# Redesigning an antibody Fv against a Rhodobacterales carrier domain

The target, from a Rhodobacterales carrier domain-containing protein: MPENTVSDQAMRAFLRSSVARIAKRPVEEIDDETPIQDYGLTSLEVVILSGSLEDEFGLEIDPALVFEFRTIDLVCERLAGDRG

The starting antibody Fv: VH: EVQLVQSGAEVKKPGESLNISCKASGYTRIRLYIAWVRQLPGKGLEWMGIIVVTNSSTRYSPSFQGQVTISADKSISTAYLQWRSLKASDSAVYYCARFRRSILRFDLWGRGTLVTVSS VL: QSVLTQPPSVSGAPGQRVTISCAGSSSNSEGEYFYYWYQQLPGTAPKLLIYGNDQRPSGVPDRFSGSKSGTSASLAITGLQAEDEADYYCQSLHVTPSITSVFGTGTKVTVL

Modelled complex:
Amino acid sequence: MPENTVSDQAMRAFLRSSVARIAKRPVEEIDDETPIQDYGLTSLEVVILSGSLEDEFGLEIDPALVFEFRTIDLVCERLAGDRG
Amino acid sequence: EVQLVQSGAEVKKPGESLNISCKASGYTRIRLYIAWVRQLPGKGLEWMGIIVVTNSSTRYSPSFQGQVTISADKSISTAYLQWRSLKASDSAVYYCARFRRSILRFDLWGRGTLVTVSS
Amino acid sequence: QSVLTQPPSVSGAPGQRVTISCAGSSSNSEGEYFYYWYQQLPGTAPKLLIYGNDQRPSGVPDRFSGSKSGTSASLAITGLQAEDEADYYCQSLHVTPSITSVFGTGTKVTVL
């Protein structure tokens, strides 16, 4: 599939837009290195965010991933399955 | 548009096997989580367990581990609750419910399947 | 063994406020968990009133409210109406590391 190698970029864009929507901020204010909860997301909202990511990309995601790795950058790196 | 359709009422004898079903009818493009909930006559709701229909990953309540089998057929979006050998104490209404992680709630309930086990 | 204890019954006159407690234990402190409340009329499936501790789904009147304090939850019904006479269940749902749940023992609400 020629688009499989760009799924990381799509995942980051989805996470940025989702965090922006939930936090009620412009997407331009969301960066990949700031802890997601620093934008004011509650634990409920973080769990919902992980479920939205799961639905959008057909993944099975333990919400603990988002709590442990905390930033869009680290979450996406953890989910990148292209190298062992 | 999506409904949970449960199989019809069952009248069985102790020792018989049973397989009841919960089908997500209509159109769906999301990961399907189906929970089973028992309600004994005149009693409260009891969590039995949950299955991810798309990969058959299953988690049981400790009280029901080893007592029933929860399974799925993803090709028809259906979850099952199965007994190898029914007891009279299994007489109950069994509900299925869809969980959606992206909204963090059970947004659909089946109408329930009445199972009567009597000698 | 996780148990969510509710009073067996509560009652109130029309227009009054009633509350239903849901007492949990600390035994399930691992991971994130949330409280839910359901209304059940005889012979019907449960109806969701509150999810995520204090959130109301669309179509549920704002006279229903939920809260979480420590390992316990509470449902309040203000402006009690005759149609509120039903059974009410709390539920705890753990979402990590995996989805697990327990229902409360149930409370019958009587409208006097």
């Amino acid at each position: 599939m020629p688009e499989n190698t760009v799924s990381d970029q799509a995942m980051r864009a989805f996470l940025r837009s989702s965090v922006a929507r939930i936090a009620k901020r412009p997407v331009e204010e969301i960066d990949d290195e700031t802890p997601i909860q620093d934008y004011g997301l509650t634990s409920l909202e973080v769990v919902i965010l992980s479920g939205s990511l799961e639905d959008e990309f057909g993944l099975e995601i333990d919400p603990a991933l988002v709590f442990e790795f905390r930033t869009i950058d680290l979450v996406c790196e953890r989910l990148a399955g292209d190298r062992g | 548009e999506v409904q949970l359709v449960q199989s019809g009422a069952e009248v069985k004898k102790p020792g018989e096997s049973l397989n009841i079903s919960c089908k997500a009818s209509g159109y769906t493009r999301i990961r399907l989580y189906i929970a089973w909930v028992r309600q004994l006559p005149g009693k409260g709701l009891e969590w039995m367990g949950i299955i991810v229909v798309t990969n058959s990953s299953t988690r049981y309540s400790p009280s029901f581990q080893g007592q029933v089998t929860i399974s799925a057929d993803k090709s028809i979006s259906t979850a099952y609750l199965q007994w190898r050998s029914l007891k009279a104490s299994d007489s109950a209404v069994y509900y299925c419910a869809r969980f959606r992680r992206s909204i963090l709630r059970f947004d659909l309930w089946g109408r329930g399947t009445l199972v009567t086990v009597s000698s | 063994q996780s148990v969510l204890t509710q009073p067996p019954s509560v009652s109130g006159a029309p227009g009054q406020r009633v509350t239903i407690s849901c007492a949990g234990s600390s035994s399930n402190s691992e991971g994130e968990y949330f409280y839910y409340w359901y209304q059940q009329l005889p012979g019907t499936a449960p109806k969701l009133l509150i999810y995520g501790n204090d959130q109301r789904p669309s179509g549920v009147p704002d006279r229903f409210s939920g809260s979480k304090s420590g390992t316990s939850a509470s449902l309040a019904i203000t402006g009690l109406q005759a149609e509120d006479e039903a059974d009410y269940y709390c539920q705890s749902l753990h979402v990590t590391p995996s989805i697990t749940s327990v229902f409360g023992t149930g409370t019958k609400v009587t409208v006097l």

The target site combines hydrophobic helical residues (L44, V47, I48, P63, A64, F67), a helical glycine (G51) and a run of acids (E54 and D55 in a helix, E60 and D62 in a loop). Every structure and binding effect here is a computed prediction, and nothing has been measured.

HC and LC mark the binder's heavy and light chains, each numbered sequentially, and unprefixed residues belong to the target. Each round starts from the best design so far, the parent sequence, and only changes that improve on it carry forward.

## Round 1

Problem: LC V95 rests against the target's V47. Which way does predicted affinity move with LC V95->G?

Solution: Downward. The model finds no reliable binding pose. Glycine probably gives up a hydrophobic contact and loosens CDR-L3.

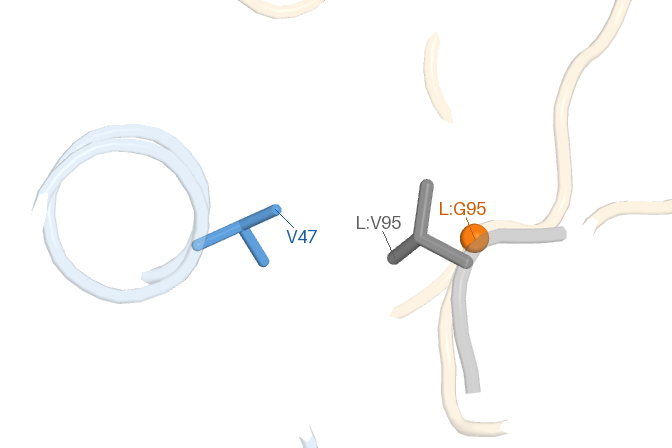
LC V95->G beside V47, with the old side chain gray, the new one orange and target residues blue. Only one of the repeated predictions is pictured each time, with dashes for its possible hydrogen bonds; the text counts only contacts that most of the models share.

## Round 2

Problem: LC F34 lies against S43, L44 and V47. Is LC F34->I a stronger or weaker candidate?

Solution: Neither; it is predicted to be equivalent. Isoleucine keeps only L44, and LC E32 leaves F67. HC R100 gains a salt bridge to D55 and HC R101 reaches V47, which may compensate.

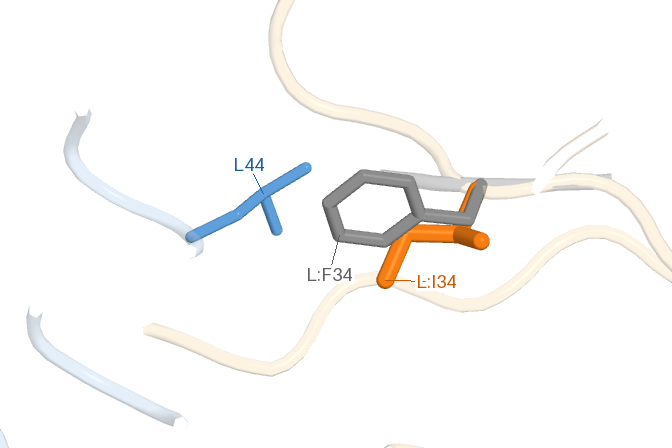
LC F34->I beside L44, with the old binder laid onto the new pose.

## Round 3

Problem: HC S102, in CDR-H3, sits against G51 and hydrogen-bonds to D55. Would HC S102->H bind better or worse than the parent sequence?

Solution: Worse, by prediction, with no dependable pose. The ring is probably too bulky so close to the helix.

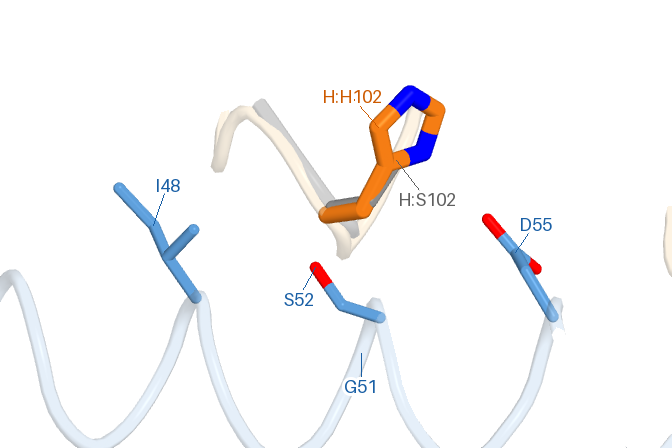
HC S102->H with I48, G51, S52 and D55.

## Round 4

Problem: HC N55, in CDR-H2, hydrogen-bonds to E60. Does HC N55->S make a better binder?

Solution: No, the two are modelled as on par. The shorter serine only grazes E60, while HC R101 gains a hydrogen bond to S50. The bond to E60 seems replaceable.

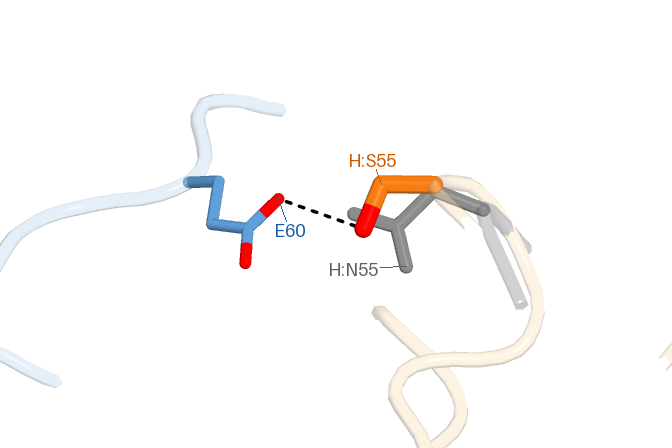
HC N55->S beside E60.

## Round 5

Problem: HC R101 touches G51 and P63, forms a salt bridge with E54 and hydrogen-bonds to the I61 backbone. Where does predicted affinity go with HC R101->H?

Solution: Nowhere; it stays put. Histidine nestles among V47, S50, G51, I61 and P63, hydrogen-bonding to S50 and the backbones of V47, G51 and I61. Amid other rearrangements, this fit may offset the loss of both the salt bridge and HC Y33's bond to E54.

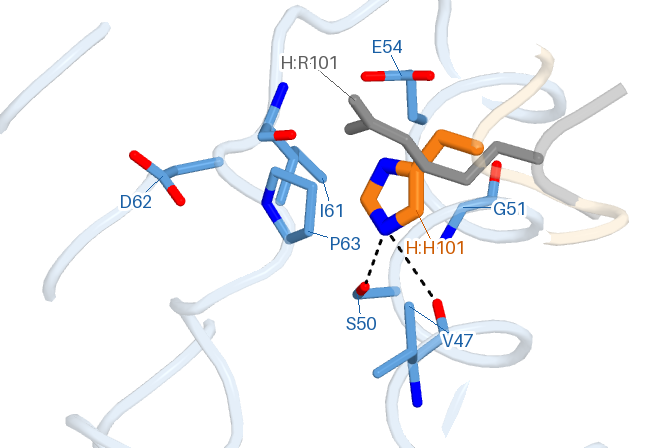
HC R101->H among V47, S50, G51, E54, I61 and P63.

## Round 6

Problem: HC S57, in CDR-H2, has no steady target contact. Is HC S57->N a stronger or weaker candidate?

Solution: Neither, the prediction suggests. Asparagine just brushes E60. New contacts from HC R101 to S50 and LC T96 to A64 apparently add little.

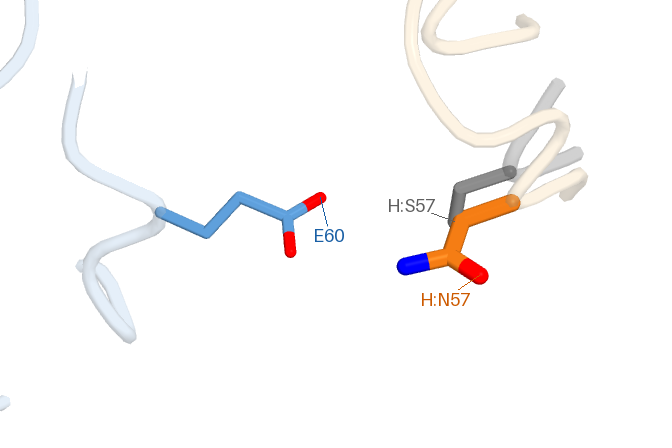
HC S57->N near E60.

## Round 7

Problem: HC L104 covers L44, V47 and I48, while LC P97 scarcely reaches D62. Would HC L104->N + LC P97->R bind better or worse?

Solution: Better, in the model, and both changes carry forward. Asparagine retains L44 and I48. Arginine lies against D62 and makes a backbone hydrogen bond with it, though HC R31 loses its bond to the L59 backbone. Positive charge plausibly suits this acidic loop, but this round cannot separate the two changes.

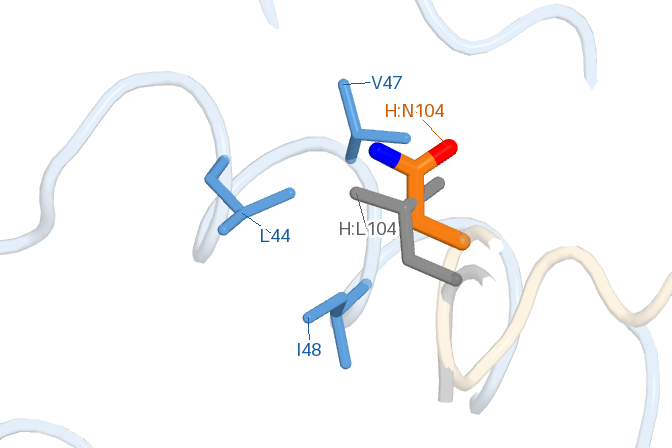
HC L104->N against L44, V47 and I48.

## Round 8

Problem: LC Y33 makes no lasting contact with the target. Is the LC Y33->Q version a better binder?

Solution: No, it is predicted to be poorer. Glutamine makes none either, so contacts offer no explanation. Perhaps the ring supports CDR-L1.

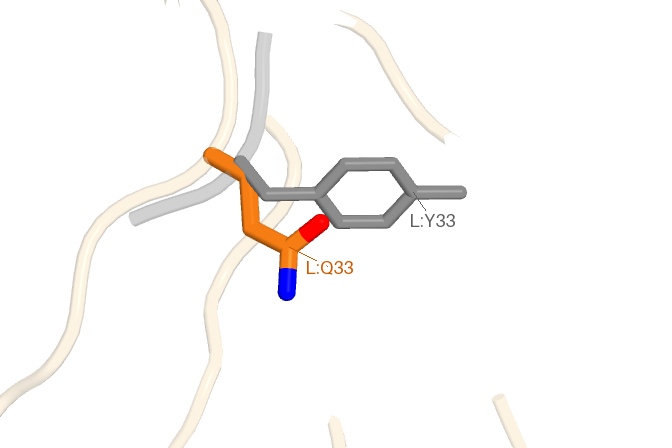
LC Y33->Q, with no target residue close enough to draw.

## Round 9

Problem: HC S102 still meets G51 and bonds to D55. Which way does predicted affinity move with HC S102->N?

Solution: Sharply downward, and the binder cannot be placed confidently. Asparagine can hydrogen-bond too, so its extra size is the likelier trouble.

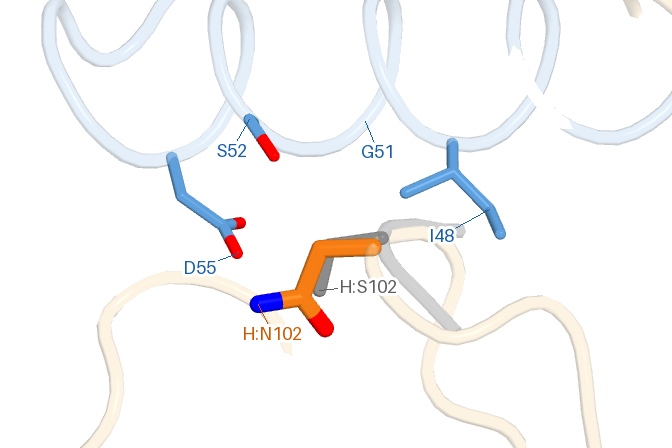
HC S102->N with I48, G51, S52 and D55.

## Round 10

Problem: HC Y33, in CDR-H1, leans on E54 and hydrogen-bonds to it. Is HC Y33->F a stronger or weaker candidate?

Solution: Weaker, as computed. Phenylalanine holds no steady contact, and HC R31 also stops packing against E54. The missing hydroxyl probably anchors tyrosine to that carboxylate.

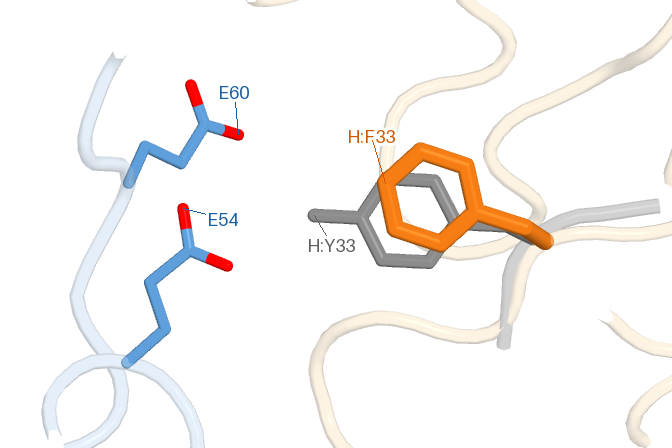
HC Y33->F near E54 and E60.

## Round 11

Problem: HC I30, in CDR-H1, touches D55. Would HC I30->H bind better or worse than the parent sequence?

Solution: Neither; predicted binding is about the same. Histidine also touches D55, and LC R97 gains a salt bridge to D62. The position seems to accept either shape.

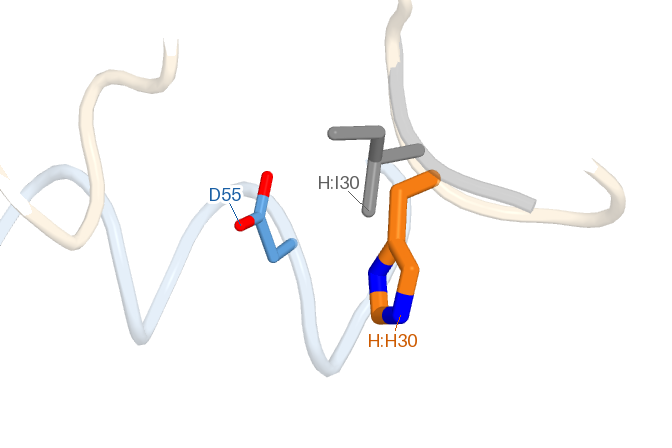
HC I30->H beside D55.

## Round 12

Problem: LC S29 has no stable contact with the target. Does LC S29->T make a better binder?

Solution: Yes, by prediction, and it joins the parent sequence. Threonine also stays off the target, leaving the gain unexplained by contacts. Its branched side chain might steady CDR-L1.

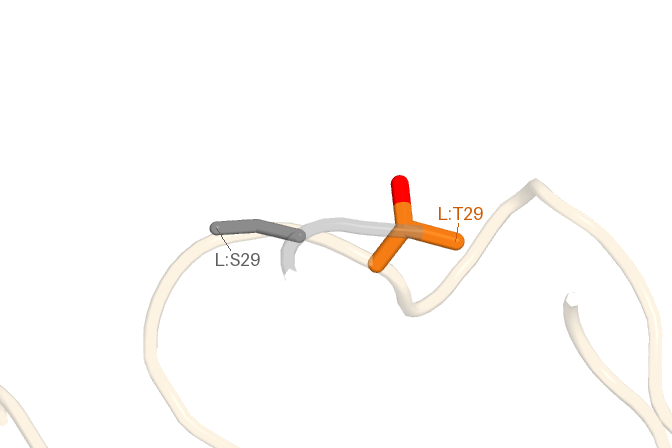
LC S29->T, with the old binder laid onto the new pose and no target residue near enough to draw.

## Round 13

Problem: HC R29 lacks a steady target contact, while LC R97 makes a backbone hydrogen bond with D62. Where does predicted affinity go with HC R29->S + LC R97->P?

Solution: Downward. Serine finds no partner, and proline only skims D62. The lost bond may matter, as may removing two positive charges from a binder facing acids. Neither change can be blamed alone.

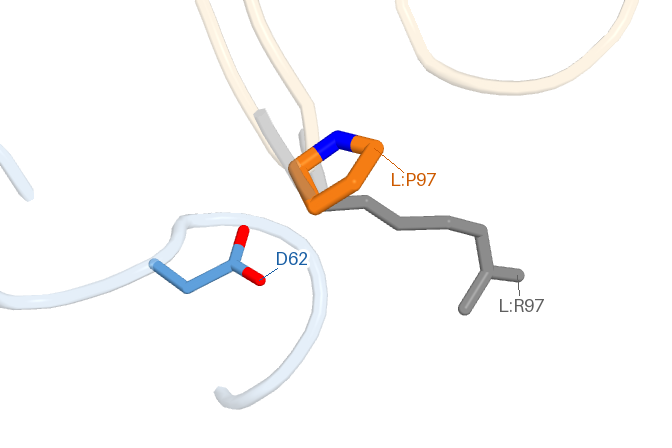
LC R97->P beside D62.

## Round 14

Problem: LC E32, in CDR-L1, lies against F67. Is LC E32->R a stronger or weaker candidate?

Solution: Weaker, the model suggests. Arginine trades F67 for a salt bridge with D62. Elsewhere, HC I30 gains packing with D55 and LC R97 with D62, while HC Y33 loses its packing with E54. The new charge pair may not repay these losses.

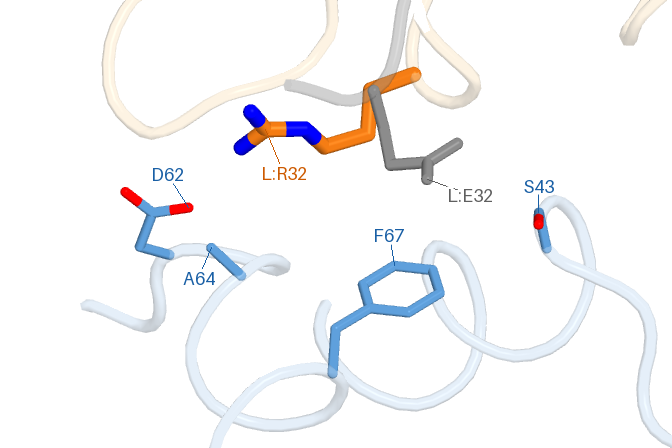
LC E32->R with S43, D62, A64 and F67.

## Round 15

Problem: HC R31, in CDR-H1, stretches along E54 and E60. Would HC R31->S bind better or worse?

Solution: Far worse, in the prediction. Serine hardly reaches E54 and D55. It probably lacks both the length and the charge to engage these acids.

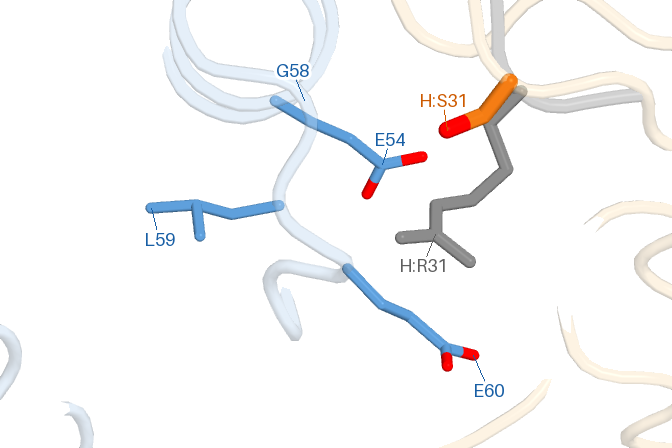
HC R31->S with E54, G58, L59 and E60.

## Round 16

Problem: HC T54 has no consistent target contact. Is the HC T54->N version a better binder?

Solution: Yes, it is predicted to be far better, and the change is kept. Asparagine has no steady contact either. HC I30 gains packing with D55, which hardly explains so large an effect, though CDR-H2 may adopt a more favorable shape.

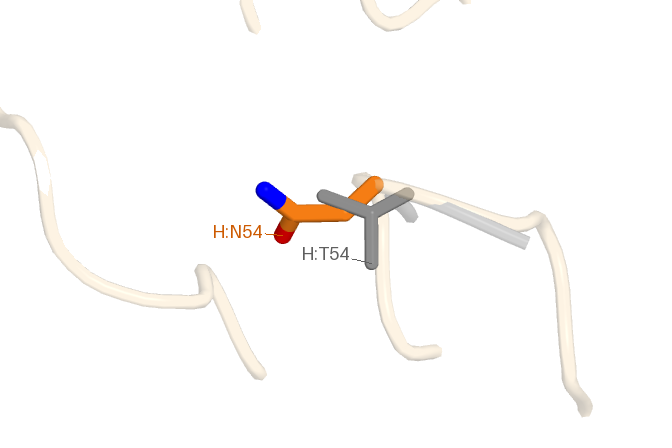
HC T54->N, with no target residue within drawing range.

## Round 17

Problem: HC R100 grazes D55, while HC S102 bonds to it and sits against G51. Which way does predicted affinity move with HC R100->Q + HC S102->I?

Solution: Steeply downward, with no trustworthy pose. Crowding by isoleucine would fit the other HC S102 replacements, but the lost charge may contribute too.

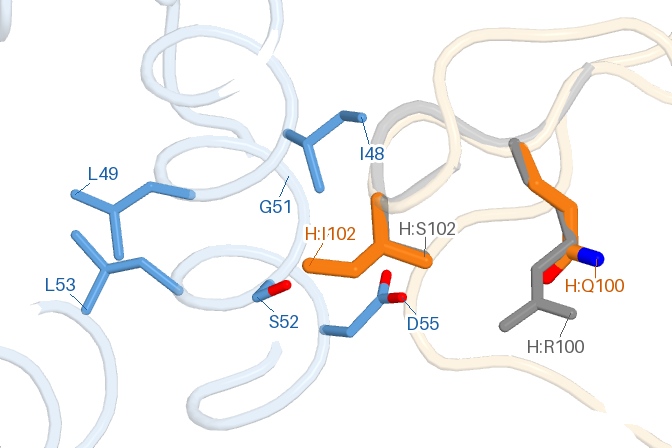
HC R100->Q + HC S102->I laid onto the earlier design's pose, near I48, G51, S52 and D55.

## Round 18

Problem: LC R97 retains its backbone hydrogen bond with D62. Is LC R97->S a stronger or weaker candidate?

Solution: Much weaker, by prediction. Serine touches D62 without that bond, HC S102 loses G51, and LC T96 loses P63. This single change suggests that arginine itself matters, perhaps by holding CDR-L3 near the acidic loop.

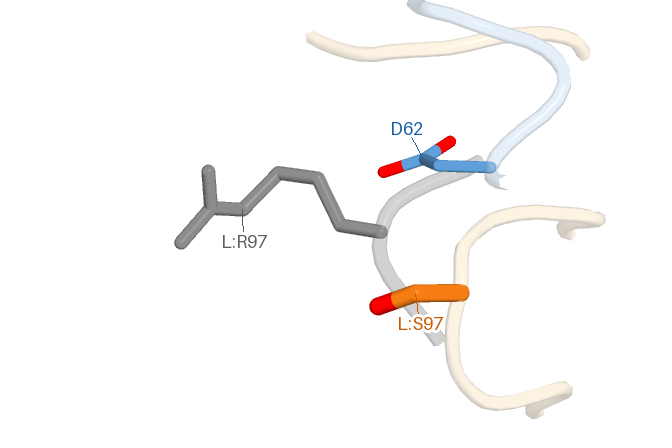
LC R97->S beside D62.

## What the target wants

The best design overall: VH: EVQLVQSGAEVKKPGESLNISCKASGYTRIRLYIAWVRQLPGKGLEWMGIIVVNNSSTRYSPSFQGQVTISADKSISTAYLQWRSLKASDSAVYYCARFRRSINRFDLWGRGTLVTVSS VL: QSVLTQPPSVSGAPGQRVTISCAGSSSNTEGEYFYYWYQQLPGTAPKLLIYGNDQRPSGVPDRFSGSKSGTSASLAITGLQAEDEADYYCQSLHVTRSITSVFGTGTKVTVL

It carries HC T54->N + HC L104->N + LC S29->T + LC P97->R and is predicted to bind far better than the start, with a confidently modelled interface.

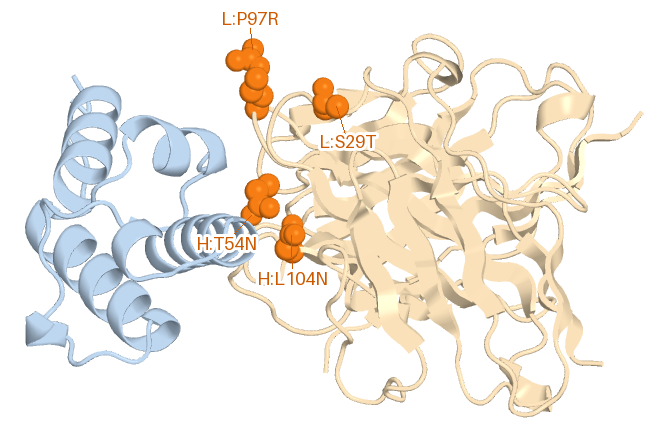
The final complex, with the target pale blue, the binder pale orange and side chains that differ from the start as orange spheres.

Facing the acids, the predictions favor long, positive side chains at HC 31 (by E54 and E60) and LC 97 (by D62), and a tyrosine hydroxyl at HC 33 for E54. Against the helix, they favor a small serine at HC 102 for G51 and D55, and valine over glycine at LC 95 for V47. They also prefer HC N54, LC T29 and LC Y33, which seem to act indirectly.

There is latitude at HC 101 (arginine or histidine) and LC 34 (phenylalanine or isoleucine), and asparagine at HC 104 can cover the hydrophobic patch, though it is never tested alone. The predictions argue against enlarging HC S102, trimming HC R31 or LC R97 to serine, or giving up LC E32's contact with F67 for another salt bridge.